Substitutions in a minibinder against ribosomal protein bL25

We start with an 86-residue minibinder, modelled with its third strand lying along a strand and loop of the target and its second helix resting on a charged surface. The target is an L25 domain-containing protein from Actinomycetota, the large ribosomal subunit protein bL25.

Target sequence: MALFKLVAQERSEFGKGAARRARREGLVPAVVYGQGGVASHVAVDAHELQLALRDAKGIIEISVAGKTLSCAAKDVQRDYIRNSVKHVDLVVLTPAEVSARSAS

Starting design: GSIRRAIRRARRIARRRGATLDPVRTVVQNGERYRRFRLDGFTERTYRRVRRLLARFLADDYPFFFFRDDDGGWYLNILSQALEND

This is the structural model for those sequences.
């Protein structure tokens, strides 16, 4: 089991240009959500995200606003021309799901 | 392009397959306002078809996500701002 630690920045702006600006700065917009639909909209480092995405079974540990969340990537939107990630869903894992991935 | 038109098409696709994707209400969670839809009767294949139809809008910063609640209910949240900018 691999653990990937990513620092996330909270997003406060949305709209046509905000995501493009984040991507120009080397960030990828992401939504972090768990069961029940409580979500945070963040941006994460594109390089670190791409490394983490190489391991489908890895745990992505997101640090945002002083909190740490253990996540798995779920829905990755890619730009195949630029070979880059445009957007990702990061689903918060339950403790049982974390244990299951650690035991593998 | 119109996420509203894509939602209408997604709802039609669901109905043809014996499922529904119906608006429930607008909710506020963690400081953000979402239009919430309920998925009822979806198979995994129907979900993937609908998700794929909507996925292109994430690149243009129309945030949405699908989730299950504690009761096992299946929902789609679309950030209300995305619908207002459509």
């Amino acid at each position: 089991m691999a653990l990937f630690k990513l620092v996330a920045q909270e997003r406060s702006e949305f709209g046509k240009g905000a995501a493009r600006r984040a991507r120009r700065e080397g960030l990828v917009p992401a939504v972090v959500y768990g069961q029940g639909g409580v979500a945070s909209h963040v941006a994460v480092d594109a390089h670190e995200l791409q490394l983490a995405l190489r391991d489908a079974k890895g745990i992505i540990e997101i640090s945002v606003a002083g909190k740490t969340l253990s996540c798995a990537a779920k829905d990755v939107q890619r730009d195949y021309i630029r070979n880059s990630v445009k957007h990702v869903d990061l689903v918060v894992l339950t403790p049982a799901e974390v244990s299951a991935r650690s035991a593998s | 392009g119109s996420i509203r038109r894509a939602i209408r098409r997604a709802r039609r696709i669901a109905r043809r397959r014996g499922a529904t994707l119906d608006p429930v209400r607008t909710v506020v969670q963690n400081g953000e306002r979402y239009r919430r839809f309920r998925l009822d009767g979806f198979t995994e294949r129907t979900y993937r078809r609908v998700r794929r139809l909507l996925a292109r809008f994430l690149a243009d910063d129309y945030p949405f996500f699908f989730f299950r609640d504690d009761d096992g209910g299946w929902y789609l949240n679309i950030l209300s701002q995305a619908l207002e900018n459509d």

Every verdict on binding here comes from a prediction, as does every structure, and nothing is measured.

On the binder's third strand, Phe65 lies against target Val31, Tyr33, Gly37 and Ala39, and Phe67 covers target Tyr33, Gly36 and Gly37. The backbones of binder Phe66 and Arg68 hydrogen-bond to target Tyr33 and Gly36, respectively. Binder Pro63 and Leu79 meet target Phe14, while on the second helix Arg51 leans on target Asp75 and Asp61 on target Gly15. All substitutions are in the binder, and each mutant is built from and compared with the best design so far, which we call the template.

Mutant 1. Arg36Gln with Asn77Asp is predicted to bind far more weakly. The original residues, on the second and fourth strands, only graze target Gly36 and Gly37, respectively, yet the mutant cannot be placed reliably on the target. Both substitutions make the binder's sheet more negative, which may matter, but such light contacts do not explain the loss. We keep the starting design.

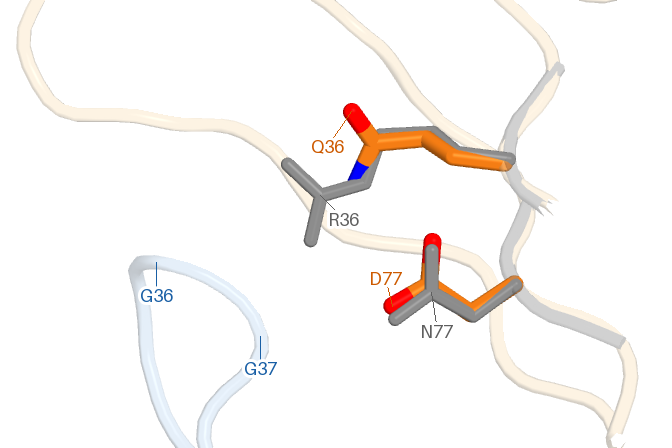
Asn77Asp and Arg36Gln are laid onto the earlier design's pose near target Gly36 and Gly37, with old side chains gray, new ones orange and target residues blue. Only one of the repeated predictions is pictured each time, with dashes for its possible hydrogen bonds; the text counts only contacts that most of the models share.

Mutant 2. Glu32Val, Asp61Glu and Phe65Leu together leave predicted binding about the same. The longer Glu61 reaches a salt bridge with target Arg20 and adds a backbone hydrogen bond to target Gly15, and binder Asp60 also pairs with that arginine. The smaller Leu65, however, gives up target Val31 and Ala39, while position 32 stays marginal. Gains on the helix may cancel losses on the strand, and the template stays as it is.

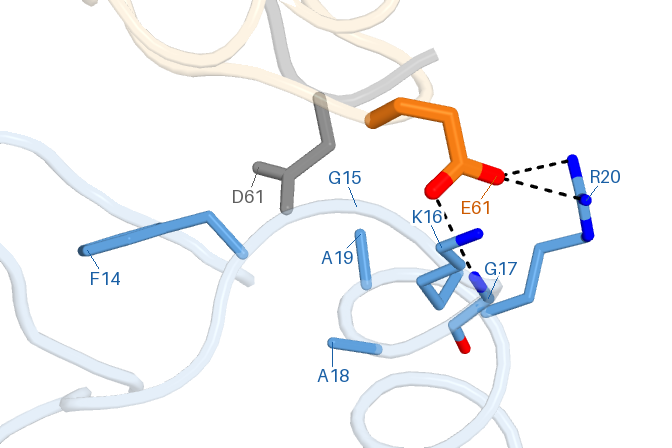
Asp61Glu is shown beside the target stretch from Phe14 to Arg20.

Mutant 3. Tyr47Arg and Arg51Tyr, both on the second helix, are predicted to boost binding. Where Tyr47 only brushes target Lys74, Arg47 forms a salt bridge with target Asp75, though it sits near the lysine's like charge. Tyr51 preserves the contact with that aspartate, and binder Ala55 now settles against target Gln77. The new ion pair and closer fit plausibly outweigh the repulsion, but we cannot divide the credit. This becomes the template.

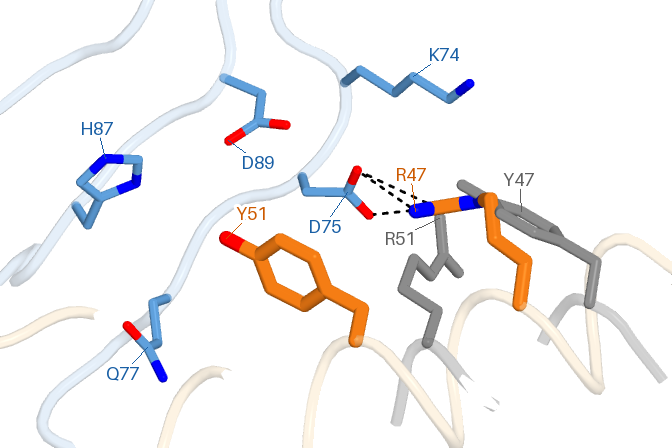
Arg51Tyr and Tyr47Arg appear with target Lys74, Asp75, Gln77, His87 and Asp89.

Mutant 4. Arg36Leu plus Phe64Val gives a much poorer predicted binder. In the template, Arg36 has only a glancing contact with target Gly36, and Phe64, on the third strand, with target Val31. No dependable complex emerges for the mutant. These residues may support the binder's own sheet, but their target contacts offer no explanation. Neither substitution is kept.

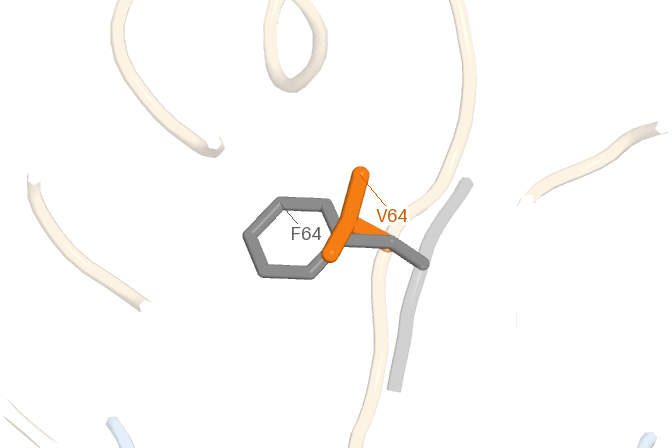
Phe64Val is shown with no target residue close enough to draw.

Mutant 5. With Asp60Glu alone, the design is predicted to bind more tightly. In the template, Asp60 sits late in the second helix, salt-bridging to target Arg20, Arg23 and Lys86 and making a backbone hydrogen bond with target Ala19. Glutamate loses that hydrogen bond, but keeps the salt bridges and also rests against Arg23. Its extra methylene probably lets the same charge fit this basic patch more comfortably. We carry Glu60 forward.

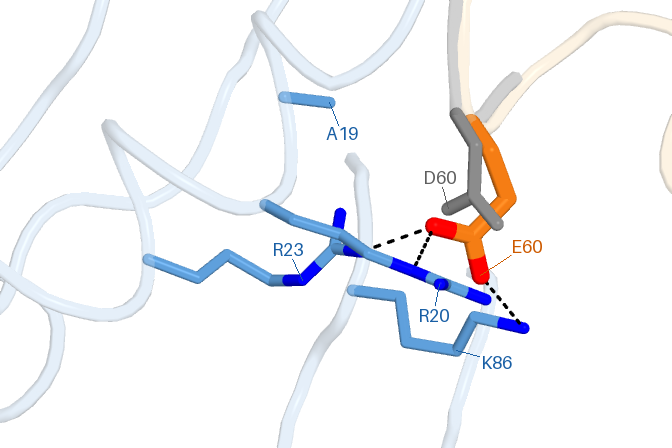
Asp60Glu is drawn among target Ala19, Arg20, Arg23 and Lys86.

Mutant 6. The reversal Glu60Asp, joined by Phe67Lys, is computed to be strongly unfavorable. The mutant has no trustworthy placement, so we reason from the template. Besides undoing the previous gain, it puts a flexible, charged chain where an aromatic ring covers target Tyr33, Gly36 and Gly37. That surface offers lysine no countercharge, which likely adds to the cost. The template stands.

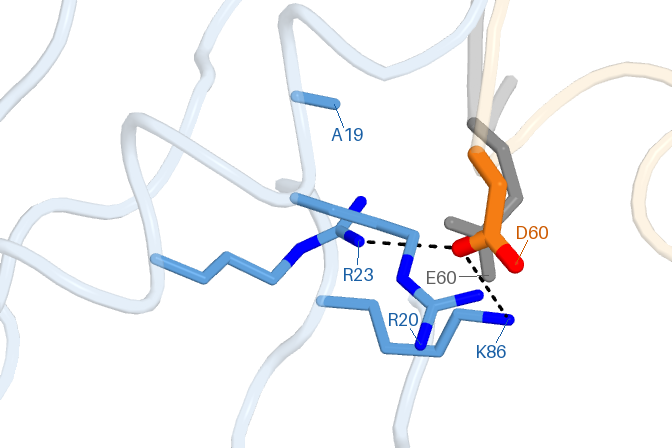
Glu60Asp is shown with target Ala19, Arg20, Arg23 and Lys86.

Mutant 7. Tyr51Arg, Phe67Pro and Asp69Met are predicted to diminish binding. Arg51 gains salt bridges to target Asp75 and Asp89 but loses tyrosine's hydrogen bond and packing with target Gln77. Pro67 holds on to target Gly37 alone, and Met69 loses a faint contact with target Gln35 and Gly36. The backbone hydrogen bonds from binder Phe66 and Arg68 also disappear, as we might expect if proline distorts the strand. We set this mutant aside.

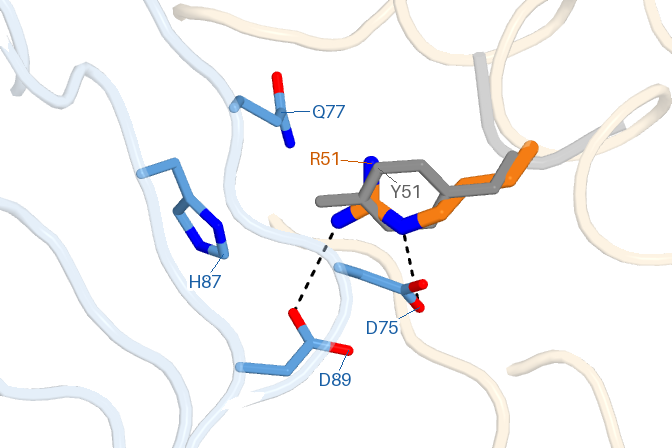
Tyr51Arg appears beside target Asp75, Gln77, His87 and Asp89.

Mutant 8. Pairing Glu60Gln with Phe67Met makes a far poorer predicted binder. Neutral Gln60 trades the salt bridges for a hydrogen bond to target Arg20. Met67 reaches target Gly37 but not Tyr33 or Gly36. Binder Gln29 also loses its hydrogen bond to target Gly36, and binder Phe65 slips off target Gly37. Each substitution looks conservative, yet the charge, the flat ring or both seem to matter. The template is unchanged.

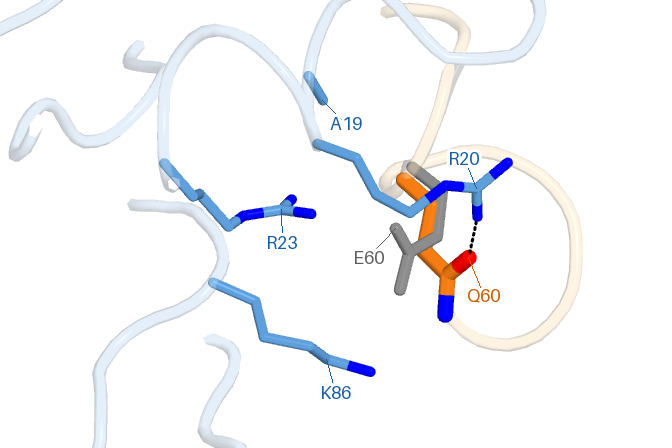
Glu60Gln is drawn with target Ala19, Arg20, Arg23 and Lys86.

Mutant 9. The combination of Glu44Gln, Asp61Tyr and Phe67Gln is predicted to bind much more weakly. Its position on the target is uncertain. In the template, Glu44 only skims target Lys74, but Asp61 fits against target Gly15 with a backbone hydrogen bond. A bulky tyrosine could crowd that loop, and polar glutamine may be a poor stand-in for the ring over target Tyr33. None of these is retained.

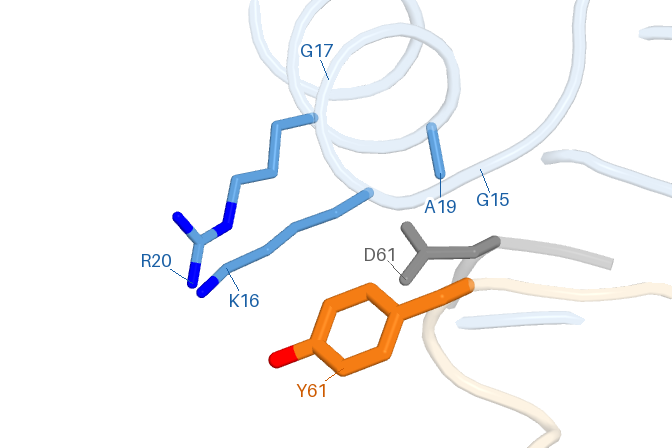
Asp61Tyr is shown near target Gly15, Lys16, Gly17, Ala19 and Arg20.

Mutant 10. Phe66Asp, Arg68Lys and Asp70His are computed to be highly unfavorable. Again we have no reliable complex to inspect. In the template, Phe66 and Arg68 bond to target Tyr33 and Gly36 through their backbones, while Asp70 lies at the fringe, by target Gln35 and Gly36. Backbone bonds still depend on side chains that hold a strand in shape, so aspartate, a poor strand former, is one possible cause. We stay with the template.

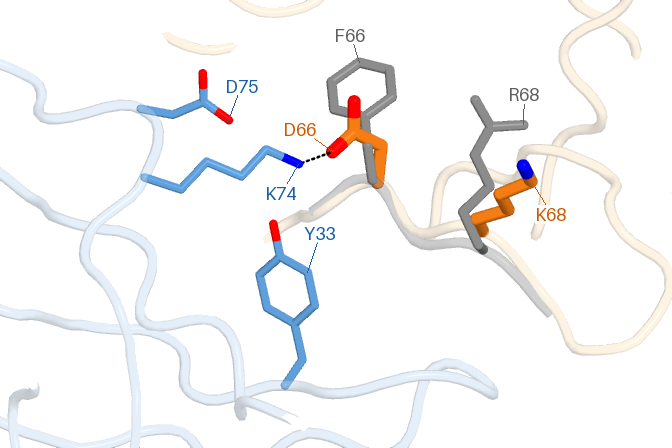
Phe66Asp and Arg68Lys appear with target Tyr33, Lys74 and Asp75.

Mutant 11. Ala59Glu with Glu60Asp yields a poorer predicted binder. Ala59 lightly meets target Gln77, whereas Glu59 finds no lasting partner. Asp60 keeps the salt bridge to target Lys86 but loses those to Arg20 and Arg23, holding the latter through a backbone hydrogen bond instead. Binder Asp61 gains a salt bridge to target Arg11, and binder Tyr51 moves its hydrogen bond from target Gln77 to Asp89. A glutamate next door apparently cannot replace Glu60, so the template remains.

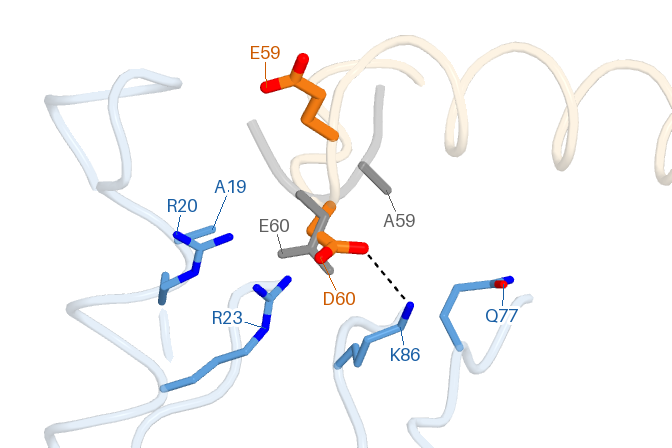
Glu60Asp and Ala59Glu are drawn with target Ala19, Arg20, Arg23, Gln77 and Lys86.

Mutant 12. Leu53Ala, Asp70Lys and Ser80Ala produce a better predicted binder. Positions 53 and 80, on the second and third helices, make no persistent contact with the target before or after. In the loop, Lys70 drops aspartate's slight contact with target Gln35 and Gly36. The contacts do not explain the gain, which might reflect the binder's own shape or charge. All three substitutions enter the template.

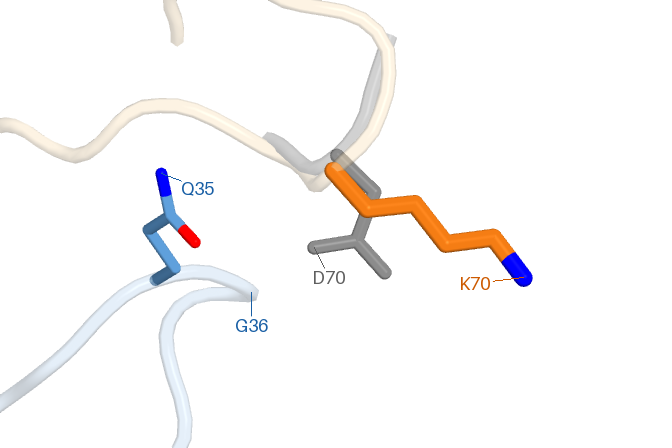
Asp70Lys is shown near target Gln35 and Gly36.

Mutant 13. Phe67Ala and Asn77Phe are predicted to diminish binding sharply. Ala67 still touches target Tyr33 but no longer covers Gly36 and Gly37, and binder Phe66 loses its backbone hydrogen bond to that tyrosine. Phe77 does press against target Gly37, and binder Gln29 gains contact with target Val38. Even so, a ring supplied from the fourth strand does not appear to replace the one on the third. We keep the template.

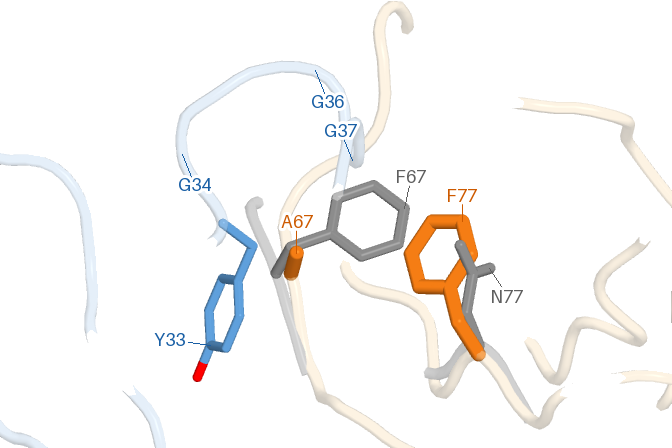
Phe67Ala and Asn77Phe appear beside target Tyr33, Gly34, Gly36 and Gly37.

Mutant 14. Carrying Arg68Leu and Asn77Phe, the design is predicted to bind far more weakly. Leu68 loses the backbone hydrogen bond with target Gly36, and Phe77, like asparagine, merely grazes target Gly37. Binder Asn30 comes away from target Val38, and binder Tyr62 from target Phe14 and Gly15. New contacts on the second helix, with target Ala19 and Arg23, suggest that the binder shifts at the expense of its strand pairing. This pair is dropped.

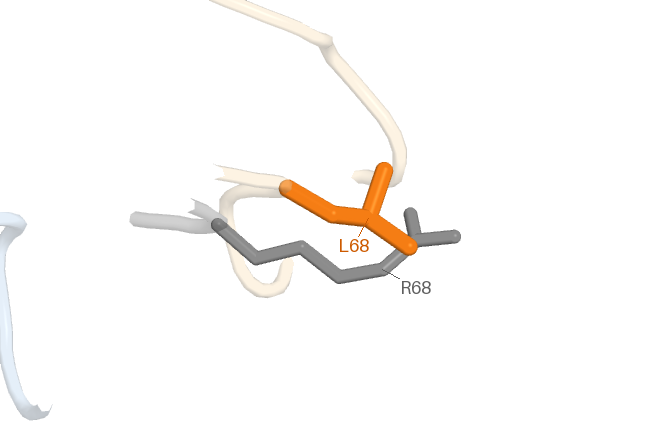
Arg68Leu is drawn alone, with no target residue near enough to include.

Mutant 15. Glu32Leu, Leu39Ala and Asn77Phe are computed to be very unfavorable. On the second strand, Leu32 makes firmer contact with target Phe14, while position 39 stays off the interface. Phe77 hardly engages target Gly37. Binder Tyr51 gains contact with target Asp89, but binder Gln29 loses its hydrogen bond to target Gly36 and binder Phe67 leaves target Tyr33. The gains seem too small to pay for this disturbance, and the template holds.

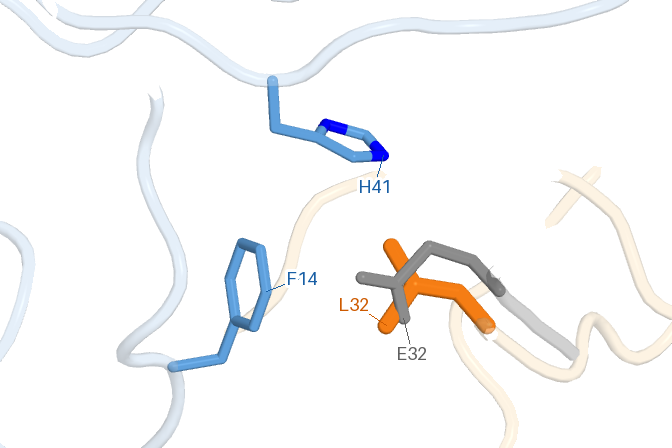
Glu32Leu is shown with target Phe14 and His41.

Mutant 16. Ile3Leu, Glu32Leu and Asn77Phe make a much poorer predicted binder. Position 3, on the first helix, has no regular target contact either way. Leu32 again meets target Phe14, and Phe77 only brushes target Gly37. Binder Gln29 and Phe66 lose their hydrogen bonds to the target, and binder Phe65 leaves target Gly37. Every mutant with Phe77 loses a hydrogen bond in this region, hinting that the ring disturbs the fit, although it is never tested alone. These substitutions are not kept.

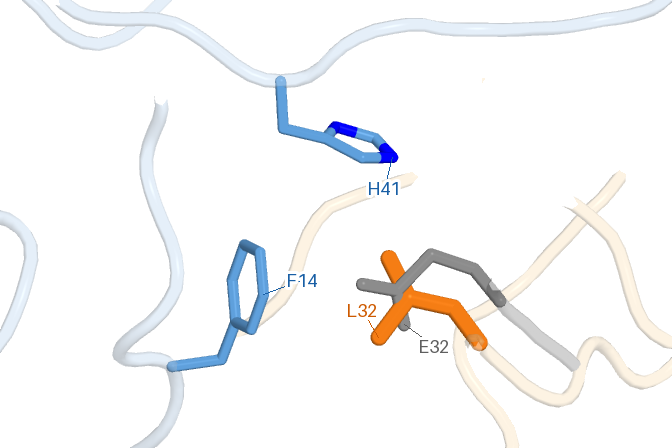
Glu32Leu appears beside target Phe14 and His41.

The best design overall is mutant 12, which carries Tyr47Arg, Arg51Tyr, Leu53Ala, Asp60Glu, Asp70Lys and Ser80Ala. It is predicted to bind far more tightly than the starting design, and its interface is modelled with confidence.

Final design: GSIRRAIRRARRIARRRGATLDPVRTVVQNGERYRRFRLDGFTERTRRRVYRALARFLAEDYPFFFFRDKDGGWYLNILAQALEND

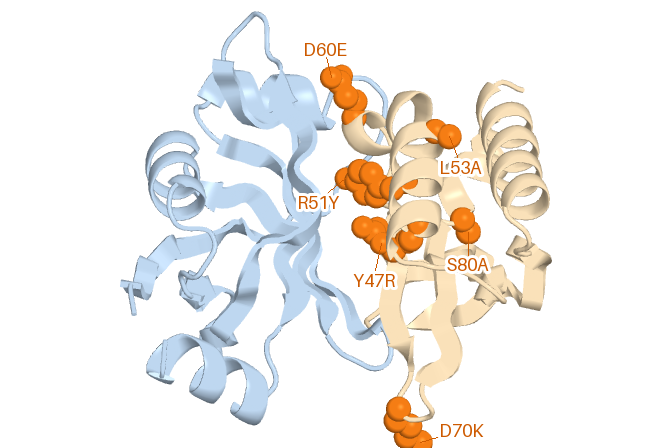
The whole final complex is shown with the target pale blue, the binder pale orange and the side chains that differ from the start as orange spheres.

So what does this target want? The predictions favor an intact third strand in the binder, with backbone hydrogen bonds from positions 66 and 68 and flat aromatic rings at 65 and 67 over target Tyr33 and the nearby glycines. Glycine leaves the backbone exposed, so a ring can lie close. Leucine at 65 is tolerated in one combination, whereas every mutant that replaces Phe67 is a poorer predicted binder, though always with other substitutions present. Around this core, binder Gln29, Asn30 and Tyr34 hydrogen-bond to target Gly36, Ala39 and His41, respectively, and binder Tyr62, Pro63 and Leu79 give target Phe14 nonpolar cover.

On the second helix, the predictions favor glutamate at 60, with the charge and reach to engage target Arg23 and Lys86; this is the only gain traced to a single substitution. They also favor Arg47 together with Tyr51, giving target Asp75 a countercharge and target Gln77 a ring and a hydrogen bond.

They disfavor combinations that shorten or neutralize Glu60, put proline or aspartate in the middle of the third strand, or replace binder Arg68. The same caution covers binder Arg36 and Asn77, despite their light contact with the target. In these predictions, new contacts elsewhere do not make up for disturbing the hydrogen bonds along target Tyr33 to Gly37.